Designing a helical minibinder for a PadR-family transcription regulator

The target is a Bacillota protein containing a PadR N-terminal domain, possibly shown here as just one domain: MAKRVSKFFKLEMVLLKILQNKDRYGYEIVQLLTEASNGRINIAEGTMYPILYKLLESGQITGKKVLVGKRQTRIYYHIEPEGLEYLKKLEGEYNAFKEGVDHLIAEVNKGTY

The starting binder has 66 residues: DDEEAEELRELLKEMYETYRELKRMERRFRRKGGKKSKEIAEFLEIWLEEIKREYKAEKRRLKELQ

The predicted pose of the binder on its target:
Amino acid sequence: MAKRVSKFFKLEMVLLKILQNKDRYGYEIVQLLTEASNGRINIAEGTMYPILYKLLESGQITGKKVLVGKRQTRIYYHIEPEGLEYLKKLEGEYNAFKEGVDHLIAEVNKGTY
Amino acid sequence: DDEEAEELRELLKEMYETYRELKRMERRFRRKGGKKSKEIAEFLEIWLEEIKREYKAEKRRLKELQ
Repeated sequence: MAKRVSKFFKLEMVLLKILQNKDRYGYEIVQLLTEASNGRINIAEGTMYPILYKLLESGQITGKKVLVGKRQTRIYYHIEPEGLEYLKKLEGEYNAFKEGVDHLIAEVNKGTY
Repeated sequence: DDEEAEELRELLKEMYETYRELKRMERRFRRKGGKKSKEIAEFLEIWLEEIKREYKAEKRRLKELQ
């Protein structure tokens, strides 16, 4: 499977987050990750498929095949209750880490260390 | 620039490796049989076609940087 793209957050978190309020297809997810992150999260569509497979296998998301136009099939992903629960856990872990780093930076800047 | 080109080469390698792994997975799920395994194989088939299109686009972008 592909290596982790970032050490600062899990890709599962942002993939599940972008699905939190609306079903989306693969290209749309990639575009919105870039837009919503102000250009800081850029991934190729193909590199997310191993992660999507894990989320599908675990039942955290589901996929629906939809014919678009005359001959193209898209998969629209839908976050399930188990996925929302996992997202909450991932957000909590990320926020705790970020809070710790921000505190360290602030304490050093104030001269505590 | 040279840094962007290097990142794109790494991306293309990763996409190629991902394609091969997903292809092996597709074959495995088609052999297992059953409704759920067939559905997964159909998702994999769609993903494989999407990766191929994206790979070609990124490879063209790499040539433009060189």

The site combines a helical stretch of the target, including E45, G46, Y49, P50, Y53, L56 and E57, with strands carrying G63, K65, T73, R74, I75 and Y77. The binder meets it with two helices. Every structure and binding outcome here comes from computation, with no experimental measurement behind it. Each mutant is compared with the reference, the best design so far, which at first is the starting binder. All replacements are in the binder.

1. What does E21→R do? E21, in the binder's first helix, only grazes the target's M1. Result: The replacement is predicted to be tolerated, and the reference stays as it is. R21 rests against the target's P50, but that contact brings no clear benefit. Charge seems to matter little here in this pose.

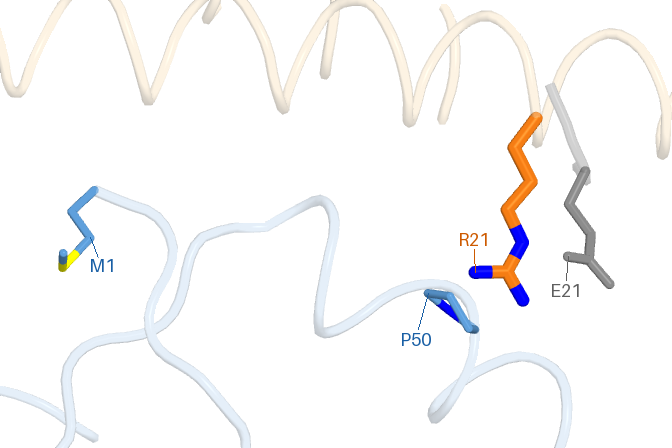
E21→R near the target's M1 and P50, with the old side chain in gray, the new one in orange and target residues in blue. Here and below, any dashes link polar atoms that lie close in one sampled model; some don't hold up in repeat predictions, and the text doesn't count them.

2. How does the binder respond to W47→F? W47, in the second helix, lies against the target's Y49, L52, Y53, L56 and I75 and hydrogen-bonds to Y77. Result: This mutant is predicted to be severely damaging and is set aside. No reliable pose emerges, so there are no new contacts to inspect. Phenylalanine keeps an aromatic ring but cannot donate a hydrogen bond, and the missing polar group may be part of the problem.

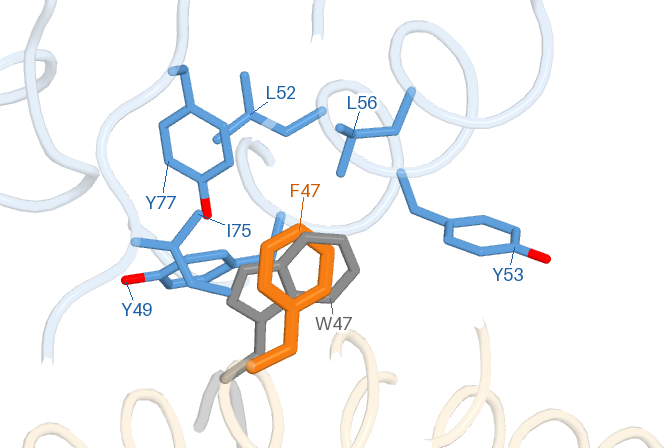
W47→F with the target's Y49, L52, Y53, L56, I75 and Y77.

3. What follows from F43→R? F43, a turn earlier in the same helix, sits against the target's L56, G63, K65 and I75. Result: Severe damage is predicted, and the reference is unchanged. Again the complex cannot be modelled with confidence. A plausible reason is that arginine brings a positive charge into a largely nonpolar patch, beside the already positive K65.

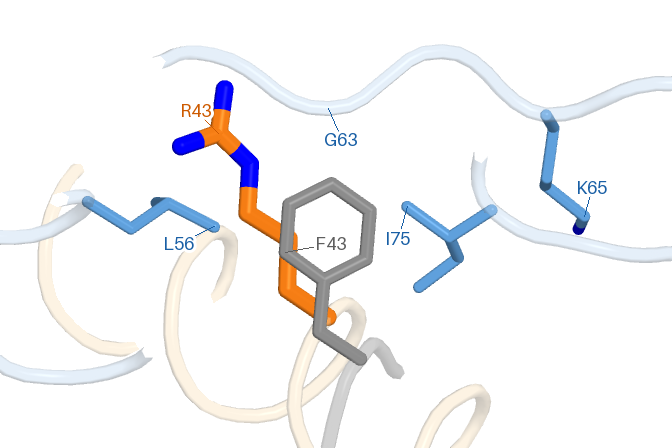
F43→R with the target's L56, G63, K65 and I75.

4. What about W47→Q? The tryptophan, as before, touches the target's Y49, L52, Y53, L56 and I75 and hydrogen-bonds to Y77. Result: The replacement is predicted to be highly advantageous, and this mutant becomes the reference. Q47 hydrogen-bonds to Y49 and lies against Y49 and I75, and the pose shifts. The binder's T18 now meets the target's E45 and hydrogen-bonds to the backbone of G46, while the binder's E21 reaches P50. In exchange, the binder's F29 leaves Y53, its E50 loses a hydrogen bond to Y49, and its I51 leaves Y49. Given how phenylalanine fares, a slimmer side chain that can hydrogen-bond probably lets the helices settle into a better fit.

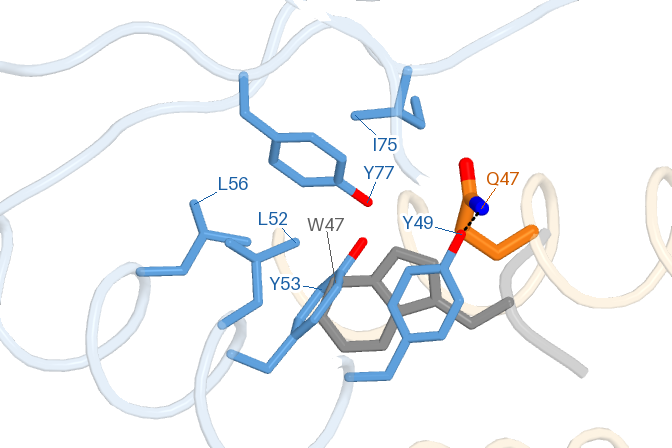
W47→Q with the target's Y49, L52, Y53, L56, I75 and Y77.

5. Does I51→L make a difference? In the shifted pose, I51 of the second helix has no lasting contact with the target. Result: The prediction is neutral, so the reference keeps isoleucine. L51 just brushes the target's E45. Exchanging similar hydrophobic side chains at the margin of the interface presumably changes too little to matter.

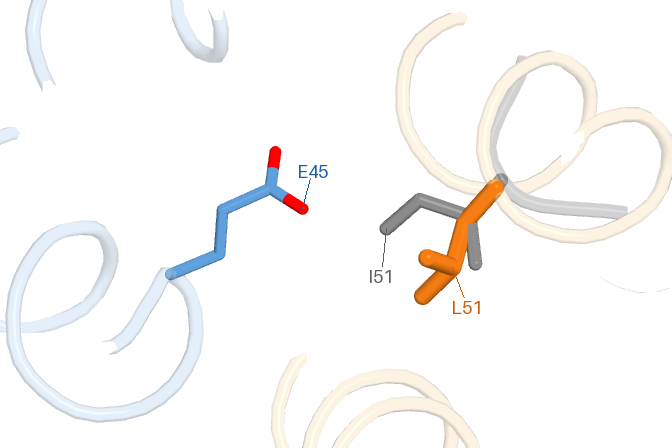
I51→L beside the target's E45.

6. Where does F29→H lead? F29, in the first helix, now leans on the target's E57. Result: The change is predicted to be very damaging and is dropped. H29 makes no steady contact, and the binder's K32 loses its salt bridge to E57. The larger, less polar phenyl ring may hold this end of the helix in a position that lets K32 reach its partner.

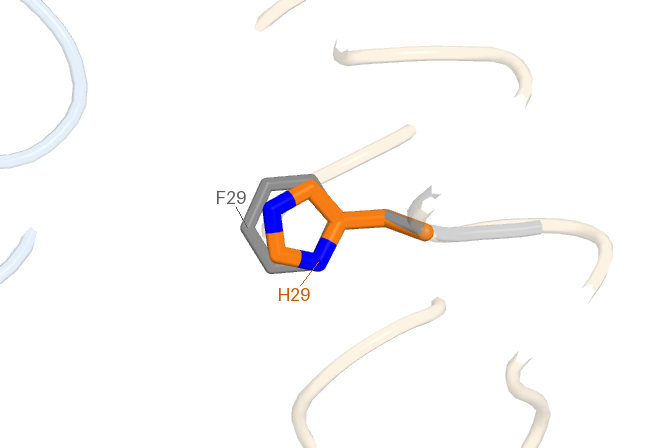
F29→H, with the old binder laid onto the new pose and no target residue near enough to draw.

7. What happens with L22→T? L22, in the first helix, rests on the target's Y49. Result: This replacement is predicted to be strongly damaging, and leucine stays. T22 has no stable contact with the target, the binder's T18 loses its contact with E45 and its hydrogen bond to G46, and E21 leaves P50. Threonine is shorter, more polar and less suited to helices, so it probably fails to supply the fit against Y49 that steadies these neighbors.

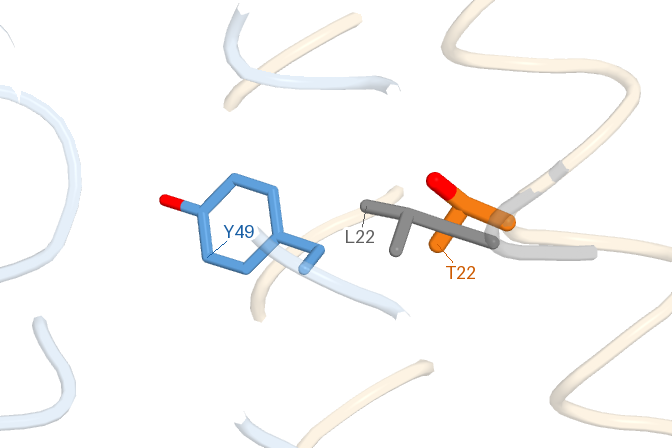
L22→T beside the target's Y49.

8. What is the effect of E42→R? E42, in the second helix, forms a salt bridge with the target's K65. Result: The charge reversal is predicted to be tolerated, though it does not displace the reference. R42 puts a positive charge near K65, replacing an attraction with a possible repulsion. Both side chains are long and flexible, and water may screen their charges, which would make the original bridge worth little.

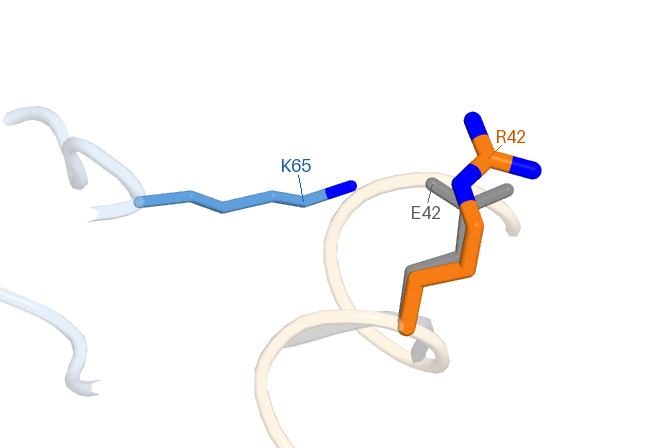
E42→R beside the target's K65.

9. How does L22→F compare with the reference? The leucine's partner is still the target's Y49. Result: The mutant is predicted to be badly damaging and is not kept. F22 touches both Y49 and P50, yet the binder's T18 comes away from E45 and G46 and loses its backbone hydrogen bond. The ring may be too bulky for the helix to sit as it did. Together with threonine, this suggests that the position needs a particular size and shape.

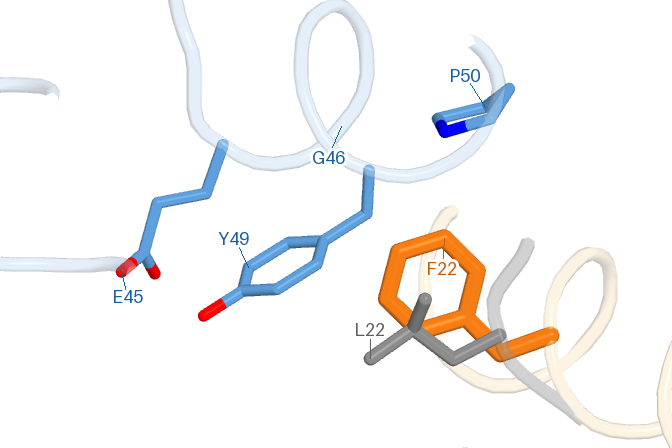
L22→F with the target's E45, G46, Y49 and P50.

10. What comes of L48→M? L48, in the second helix, makes no consistent contact with the target. Result: Methionine is predicted to be advantageous, and the new reference carries both Q47 and M48. M48 has no steady target contact either, but the binder's T18 gains one with Y49. The effect appears indirect: a more flexible side chain may adjust how the binder's helices pack together, although the contacts do not establish this.

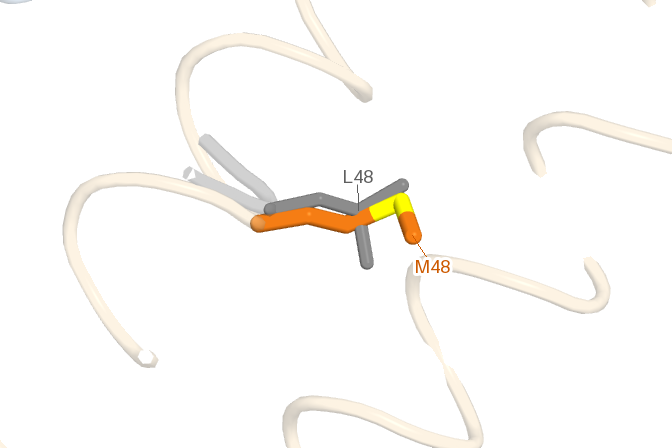
L48→M, with no target residue close enough to draw.

11. How does E50→H fare? In the current reference, E50 of the second helix forms a salt bridge with the target's R74. Result: The replacement is predicted to be damaging, so glutamate remains. H50 finds no steady partner, the binder's T18 loses Y49, and its Q47 loses I75. A mostly uncharged histidine cannot reproduce the bridge, which may help to hold the helix against the strands. Compared with position 42, this shows that salt bridges need not be equally valuable.

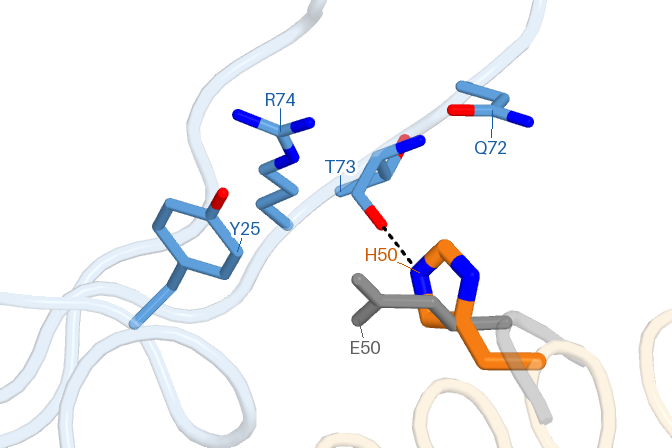
E50→H with the target's Y25, Q72, T73 and R74.

12. And E49→R, one position earlier? The binder's E49 has no stable contact with the target. Result: This one is predicted to be neutral, leaving the reference in place. R49 also stays clear of the target. Both residues suit a helix, and with no partner across the interface, the sign of the charge probably has little to act on.

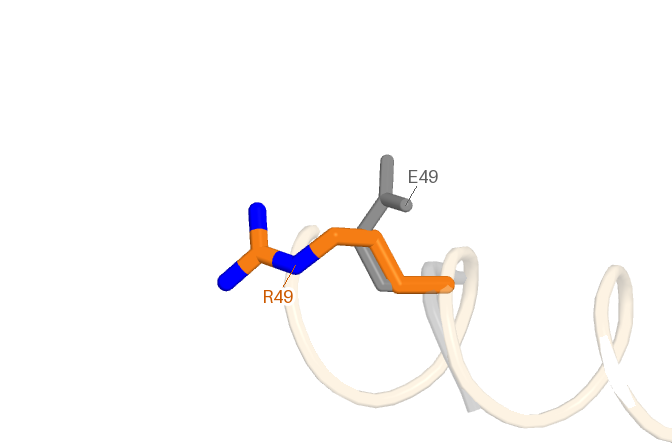
E49→R, with no target residue within drawing range.

13. What does M25→L change? M25, in the first helix, lies across the target's Y49, P50 and Y53. Result: Leucine is predicted to be tolerated, with no clear gain, so methionine is retained. L25 keeps Y49 and P50 but no longer reaches Y53. A medium-sized hydrophobic side chain seems sufficient, and the reach to Y53 appears dispensable.

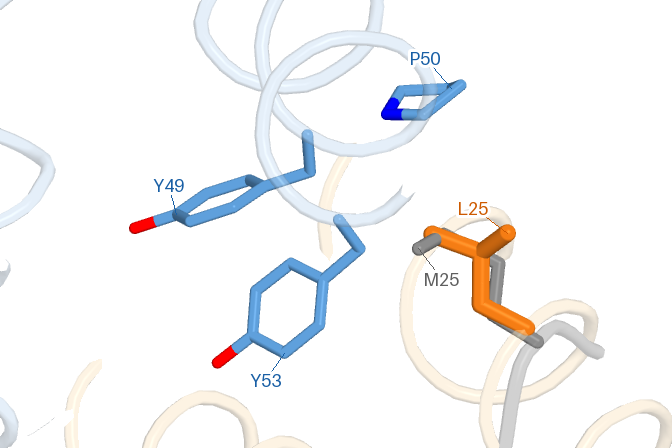
M25→L with the target's Y49, P50 and Y53.

14. What should we expect from F43→M? In this reference, F43 contacts the target's Y53, L56, G63, K65 and I75. Result: The exchange is predicted to be tolerated, and the reference stands. M43 gives up K65 but keeps the other contacts. Set beside the arginine mutant, which was modelled in the starting binder, this suggests that the patch needs nonpolar bulk but not necessarily an aromatic ring.

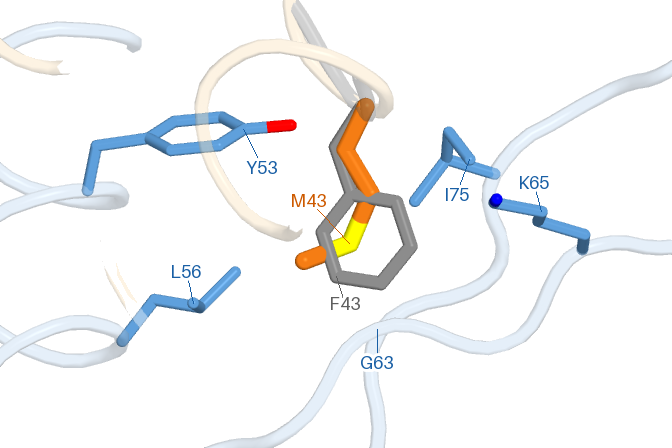
F43→M with the target's Y53, L56, G63, K65 and I75.

15. How does L22→E play out? L22 continues to lie against the target's Y49. Result: Glutamate is predicted to be severely damaging and is discarded. E22 hardly reaches Y49, the binder's T18 loses E45 and Y49, and its E21 loses P50. A carboxylate is probably a poor substitute for hydrocarbon against the tyrosine ring. Every replacement tried here disturbs T18, which suggests that leucine helps to position this part of the helix.

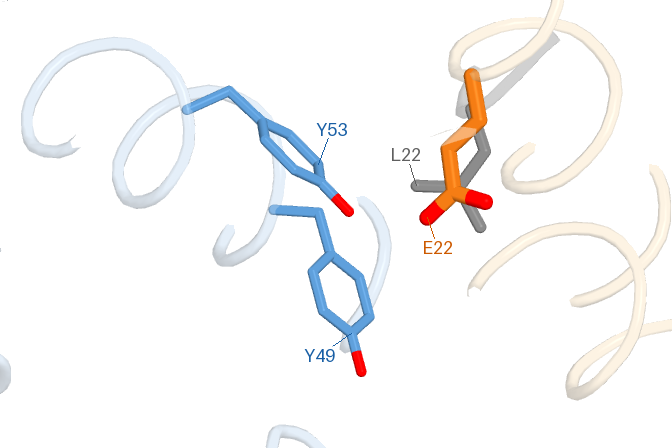
L22→E with the target's Y49 and Y53.

16. What does K36→L do to the interface? K36, early in the second helix, touches the target's E57 and hydrogen-bonds to its backbone. Result: The predicted effect is neutral, and lysine stays. L36 still rests on E57 but cannot make the hydrogen bond. Either that bond contributes little or nonpolar contact makes up for it.

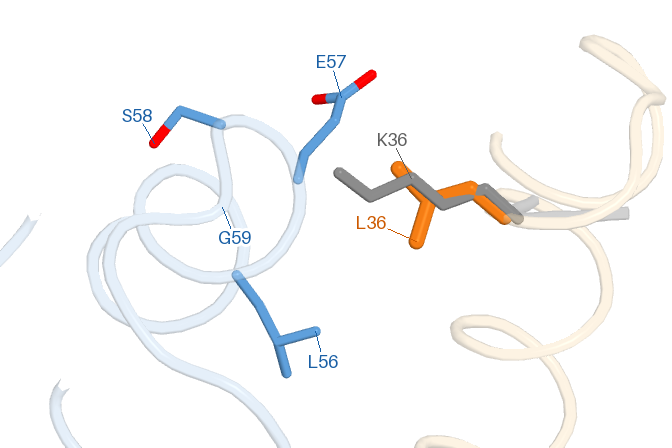
K36→L with the target's L56, E57, S58 and G59.

The best design overall is mutant 10, which carries W47→Q and L48→M and is predicted to bind far better than the starting binder, with a confidently modelled interface.

Its sequence is: DDEEAEELRELLKEMYETYRELKRMERRFRRKGGKKSKEIAEFLEIQMEEIKREYKAEKRRLKELQ

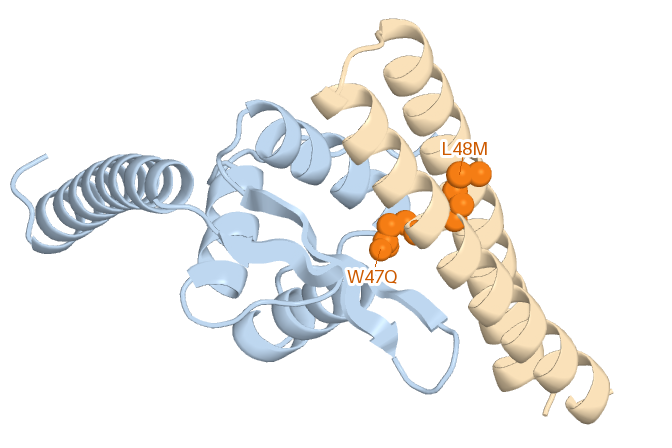
The final complex, with the target in pale blue, the binder in pale orange and the side chains changed by W47→Q and L48→M as orange spheres.

What, then, does this target want from a binder? The predictions favor an interface built around the target's Y49, with binder glutamine 47 hydrogen-bonding to it and leucine 22 lying against it. In this arrangement the binder's T18 reaches the backbone of the target's G46. Binder positions 25 and 43 suit hydrophobic side chains, with some freedom: methionine or leucine at 25, over the target's Y49 and P50, and phenylalanine or methionine at 43, against its L56 and I75.

Farther out, the predictions favor phenylalanine at binder position 29, with K32 paired to the target's E57, and glutamate at 50, paired to the target's R74. Methionine at 48 helps without a steady target contact. Binder positions 21, 36, 42, 49 and 51 accept the replacements tried, though 21 was tested only in the original pose. The choices predicted to be worth avoiding are the aromatic side chains tried at 47, arginine at 43, histidine at 29 or 50, and shorter, bulkier or charged substitutes for leucine at 22.